# An antibody Fv against macrophage migration inhibitory factor

The target was macrophage migration inhibitory factor from *Xenopus laevis*: PVFTIRTNVCRDSVPDTLLSDLTKQLAKATGKPAEYIAIHIVPDQIMSFGDSTDPCAVCSLCSIGKIGGPQNKSYTKLLCDILTKQLNIPANRVYINYYDLNAANVGWNGSTFA

The starting Fv (heavy chain H:, light chain L:, target residues unprefixed, each chain numbered sequentially) was: VH: EVTLKESGPALVKPTQTLTLTCTFSGFSLSTPNVEGGWIRQPPGKALEWLANIKNNDNKSYNPSLKNRLTISKDTSKNQVVLTMTNMDPVDTATYYCARIKNFAFDVWGQGTMVTVSS VL: DIQMTQSPSSLSASVGDRVTITCLASEDVLDYLAWYQQKPGKAPKLLIYAADNLQSGVPSRFSGSGSGTDYTLTISSLQPEDFATYYCQQVLSTSETFGGGTKVEIK

All structures and binding changes described here were computed predictions, not experimental observations.

## The first two heavy-chain loops

The binder with H:N33L and H:N56Q was a slightly stronger predicted hit than the start. In CDR-H1, asparagine had rested against target P15, while leucine reached S13 as well. In CDR-H2, position 56 gave up a marginal contact with N88, and H:K54 lost its hold on that residue. A nonpolar side chain plausibly suited the proline ring, although the replacements were not separated. This candidate became the parent, the best design so far and the basis for the next comparison.

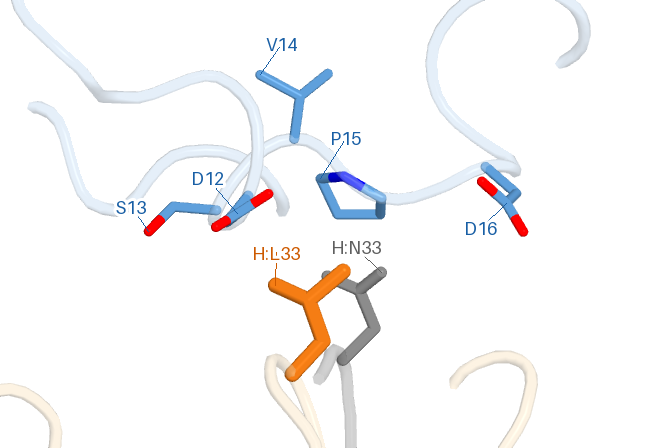
H:N33L beside target D12, S13, V14, P15 and D16, with the old side chain gray, the new one orange and target residues blue. Each close-up shows one of several predicted models, with close polar atoms joined by dashes; only those that persist from model to model count as bonds in the text.

## The light chain and CDR-H3 against the helices

When the parent was edited by L:E27W, L:D31T, L:Y32N and L:V91Q, it was predicted to bind far less strongly. In the parent's CDR-L1, L:E27 had formed a salt bridge with K77, L:D31 had paired with K24 and K28, and L:Y32 had hydrogen-bonded to D21 and Q86. In CDR-L3, the backbone of L:V91 had bonded to K85. The candidate could not be placed reliably, but removing two acids from a lysine-rich surface was a likely cost.

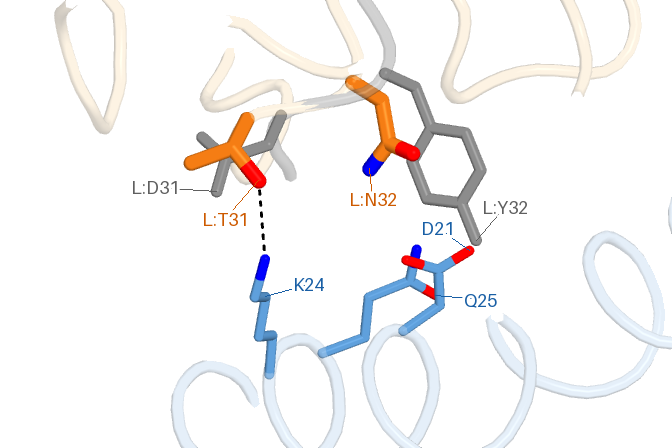
L:D31T and L:Y32N near target D21, K24 and Q25, with the old binder laid onto the new pose.

The sequence containing H:L33E, H:N102T, L:Y32E and L:L92Y bound far more loosely in the model. H:N102 in CDR-H3 had only grazed T17, whereas H:L33 had lain against P15, L:Y32 against K85 and L:L92 against D81. No trustworthy arrangement emerged for the new side chains. A glutamate replacing the tyrosine might have repelled D21, but any of the four could have contributed.

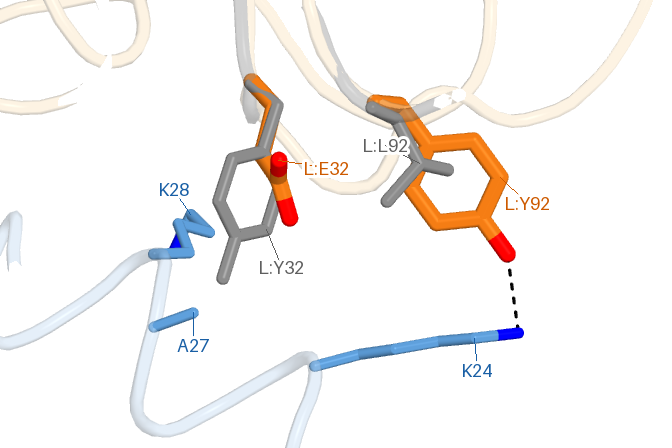
L:Y32E and L:L92Y with target K24, A27 and K28, the old binder superimposed on the new pose.

What L:D31E did to predicted binding was improve it slightly. The longer acid kept the K28 salt bridge and the Q25 hydrogen bond but let go of K24, while neighbouring L:L30 gained contact with I82. The extra methylene may have let the loop settle better while preserving its charge. This candidate became the parent.

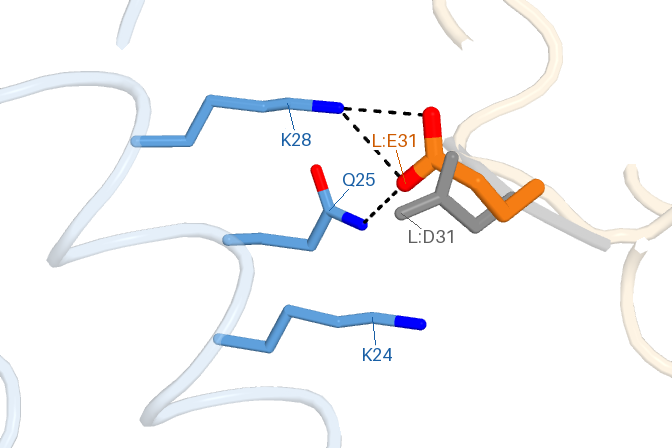
L:D31E with target K24, Q25 and K28.

The candidate carrying H:F103L and L:L92F was rated as probably a far worse binder. The parent's H:F103 ring had covered K85 and Q86, and L:L92 had met D81 on the same helix. The new complex was too uncertain to interpret, so lost aromatic surface at one position and crowding at the other both remained possible.

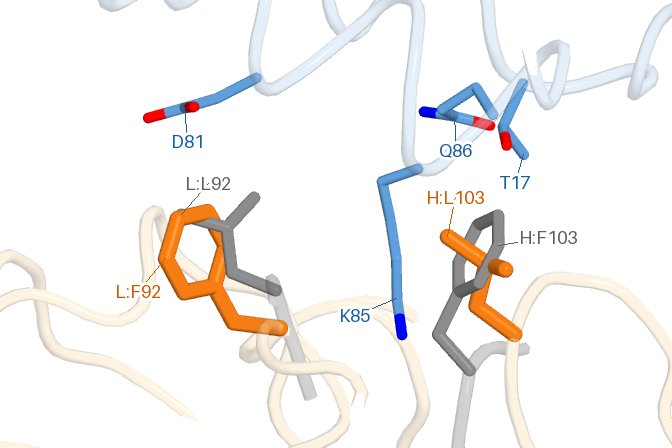
H:F103L and L:L92F with target T17, D81, K85 and Q86.

## CDR-H2 near S13 and N88

With H:Q56N, the modelled association seemed to hold. Glutamine had lacked a steady partner, and the restored asparagine only brushed N88. The hydrogen bond to N88 passed from H:N58 to H:K54, which also reached the K85 backbone, suggesting an exchange of roughly equivalent contacts. The parent was kept.

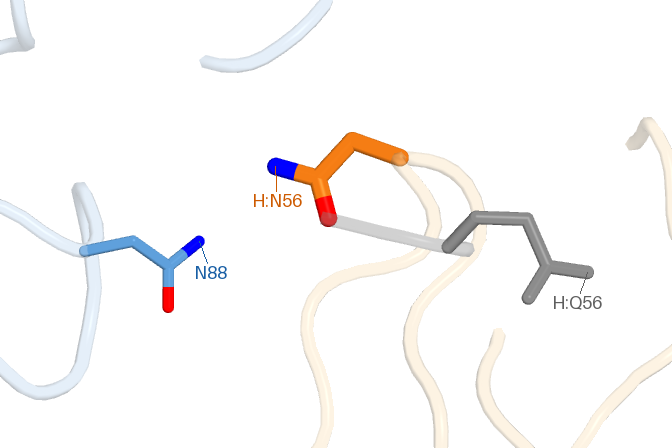
H:Q56N near target N88, with the old binder laid onto the new pose.

The binder with H:L33N, H:Q56N, H:S60D and L:E31D was a weaker predicted hit than the parent. It amounted to the starting sequence plus H:S60D, at a position without steady target contact. H:N33 lost the leucine's contacts with S13 and P15, and H:N56 merely skimmed S13 and N88. L:D31 recovered the K24 salt bridge, but L:L30 left I82. Undoing the earlier gains could have explained the decline, though a cost from the added charge was not excluded.

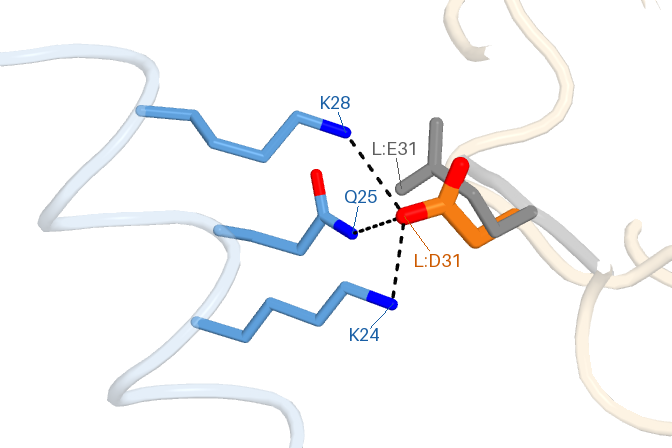
L:E31D with target K24, Q25 and K28.

Edited by H:Q56N and H:S60N, the binder was expected to bind about as strongly as before. H:N56 came marginally within reach of S13 and N88, and position 60 still had no partner. Added packing elsewhere, on V14, P15 and N88, may have offset lost hydrogen bonds to N88 and Q25. Neither replacement was retained.

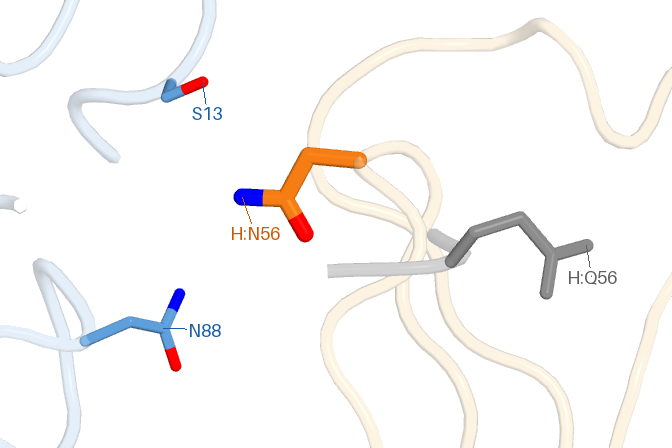
H:Q56N with target S13 and N88, the old binder superimposed on the new pose.

The sequence containing H:Q56N, H:A104S, H:F105A and L:S95A was computed to bind slightly more tightly. This time H:N56 hydrogen-bonded to S13, and L:E31 added a salt bridge to K24. The other three positions, in CDR-H3 and CDR-L3, had no lasting target contact before or after. Since H:Q56N alone had been neutral, they may have acted indirectly through loop shape. All four replacements passed into the new parent.

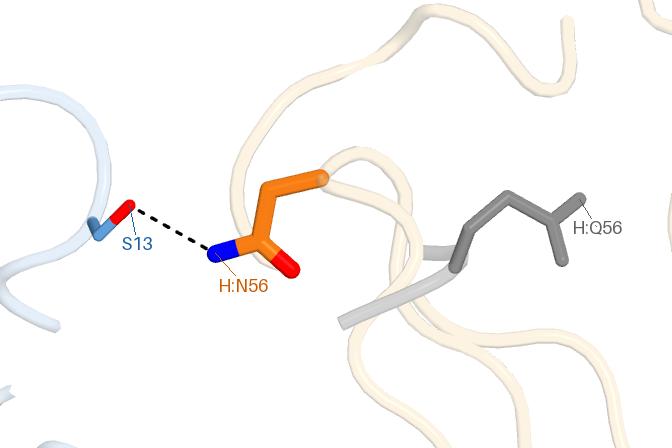
H:Q56N beside target S13, with the old binder laid onto the new pose.

## Around P15, D81 and K85

What H:L33G did to predicted binding was essentially nothing. Glycine gave up the contacts with S13 and P15, while H:K54 gained a hydrogen bond to the K85 backbone. The leucine's packing therefore appeared dispensable in this background. The parent kept H:L33.

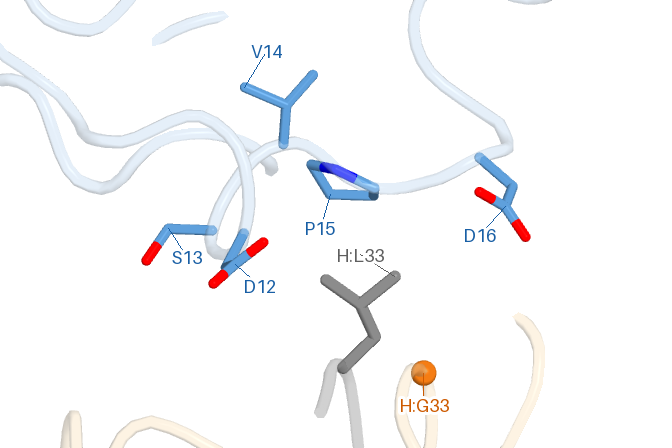
H:L33G beside target D12, S13, V14, P15 and D16.

The candidate carrying H:L33N and L:L92F was judged by the model to be probably a far worse binder. The two leucines had touched the S13 and P15 patch and D81, respectively, and their successors could not be positioned with confidence. Because removing the H:L33 side chain had just been tolerated, suspicion fell mainly on the rigid ring at L:92.

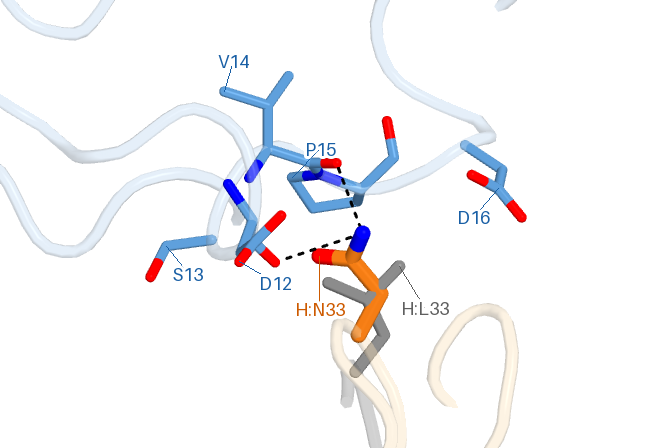
H:L33N beside target D12, S13, V14, P15 and D16.

With H:N58Y and L:E96A, the predicted association seemed to deteriorate slightly. Tyrosine still leaned on N88 but lacked the asparagine's hydrogen bond, and alanine could not replace the glutamate's salt bridge to K85. Either missing polar contact could have accounted for the small loss.

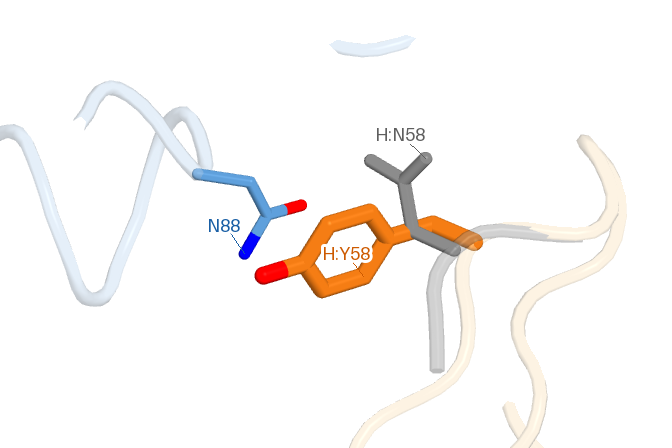
H:N58Y beside target N88.

The binder with H:L33N, H:N56P, L:E31D and L:E96D was a predicted hit comparable to the parent, which stayed in place. H:N33 traded packing for a hydrogen bond to D16, and proline lost the hydrogen bond to S13. L:D31 still engaged both K24 and K28, whereas L:D96 no longer reached K85. That salt bridge thus seemed nonessential, perhaps because L:L92 now lay against K85.

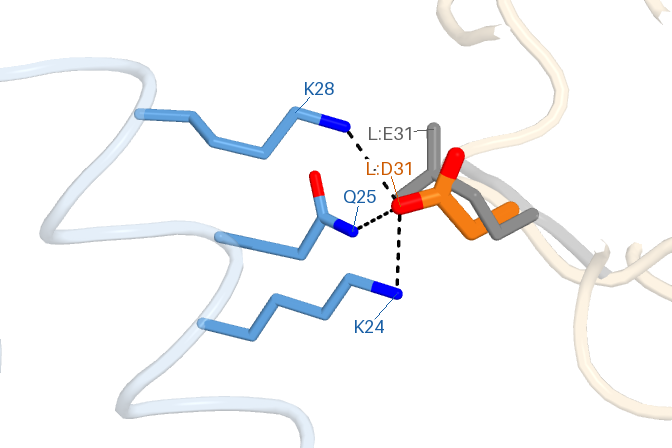
L:E31D with target K24, Q25 and K28.

When edited by H:F103L and L:L92Y, the binder was predicted to bind far less strongly. H:L103 kept contact with K85 but lost Q86. L:Y92 stayed against D81 and even added a hydrogen bond to it. Elsewhere, however, the H:N56 bond to S13, the L:E27 bridge to K77 and the L:L30 packing against Q25 disappeared. The interface had apparently shifted, and new contacts with D12 and K28 did not compensate.

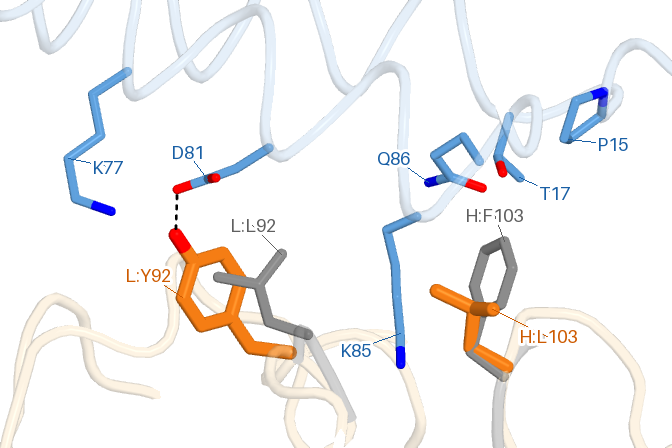
H:F103L and L:L92Y with target P15, T17, K77, D81, K85 and Q86.

## Within CDR-H1 and CDR-L1

The sequence containing H:G36A and L:V29I bound slightly more tightly in the model and became the parent. Neither position touched the target steadily before or after, so contacts did not explain the gain. Each replacement added one carbon, which might have helped support its loop.

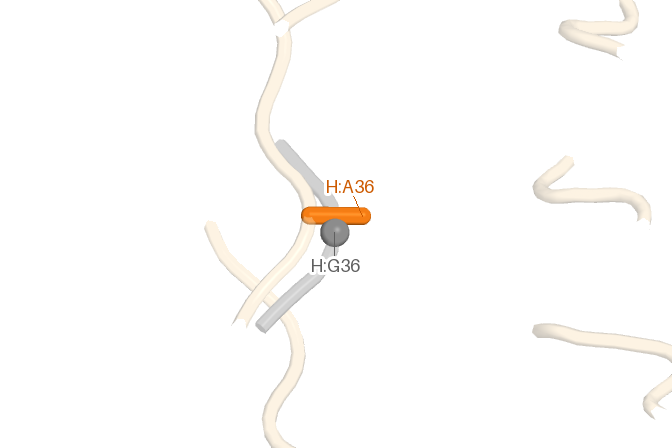
H:G36A, with no target residue close enough to be drawn.

## The whole interface

That last candidate was the best design overall: VH: EVTLKESGPALVKPTQTLTLTCTFSGFSLSTPLVEAGWIRQPPGKALEWLANIKNNDNKSYNPSLKNRLTISKDTSKNQVVLTMTNMDPVDTATYYCARIKNFSADVWGQGTMVTVSS VL: DIQMTQSPSSLSASVGDRVTITCLASEDILEYLAWYQQKPGKAPKLLIYAADNLQSGVPSRFSGSGSGTDYTLTISSLQPEDFATYYCQQVLSTAETFGGGTKVEIK

It carried H:N33L, H:G36A, H:A104S, H:F105A, L:V29I, L:D31E and L:S95A, with H:56 back at its original asparagine. Its small steps added up to far better predicted binding than the start, with moderate confidence in the modelled interface.

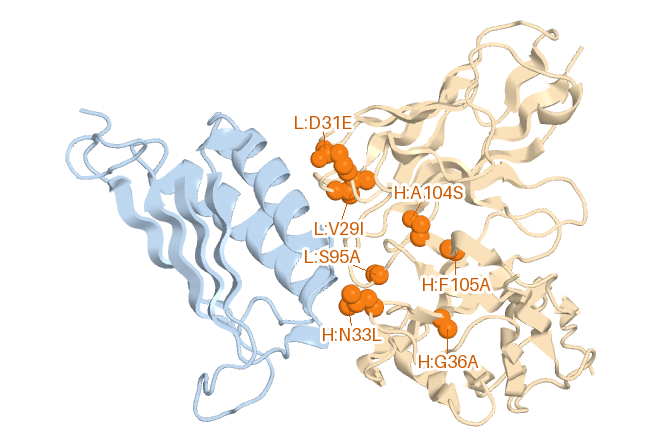
The final complex, with the target pale blue, the binder pale orange and side chains differing from the start as orange spheres.

The predictions favored an acid at L:31 facing K24 and K28, with glutamate slightly ahead. The best design also retained an acid at L:27 for K77, leucine at L:30 against L78 and I82, and tyrosine at L:32 bonding to D21 and Q86. Target K85 was surrounded by that tyrosine, the H:F103 ring, the L:V91 backbone and the more dispensable L:E96, with L:L92 beside D81. Polar CDR-H2 residues met S13 and N88, although H:56, like H:33, tolerated quite different side chains.

The predictions argued most consistently against an aromatic residue at L:92, since every candidate carrying one fared far worse. Shrinking H:F103, replacing L:Y32 and stripping the acids from L:27 and L:31 also accompanied large predicted losses. None of these changes was tried alone, so each warning remained an inference.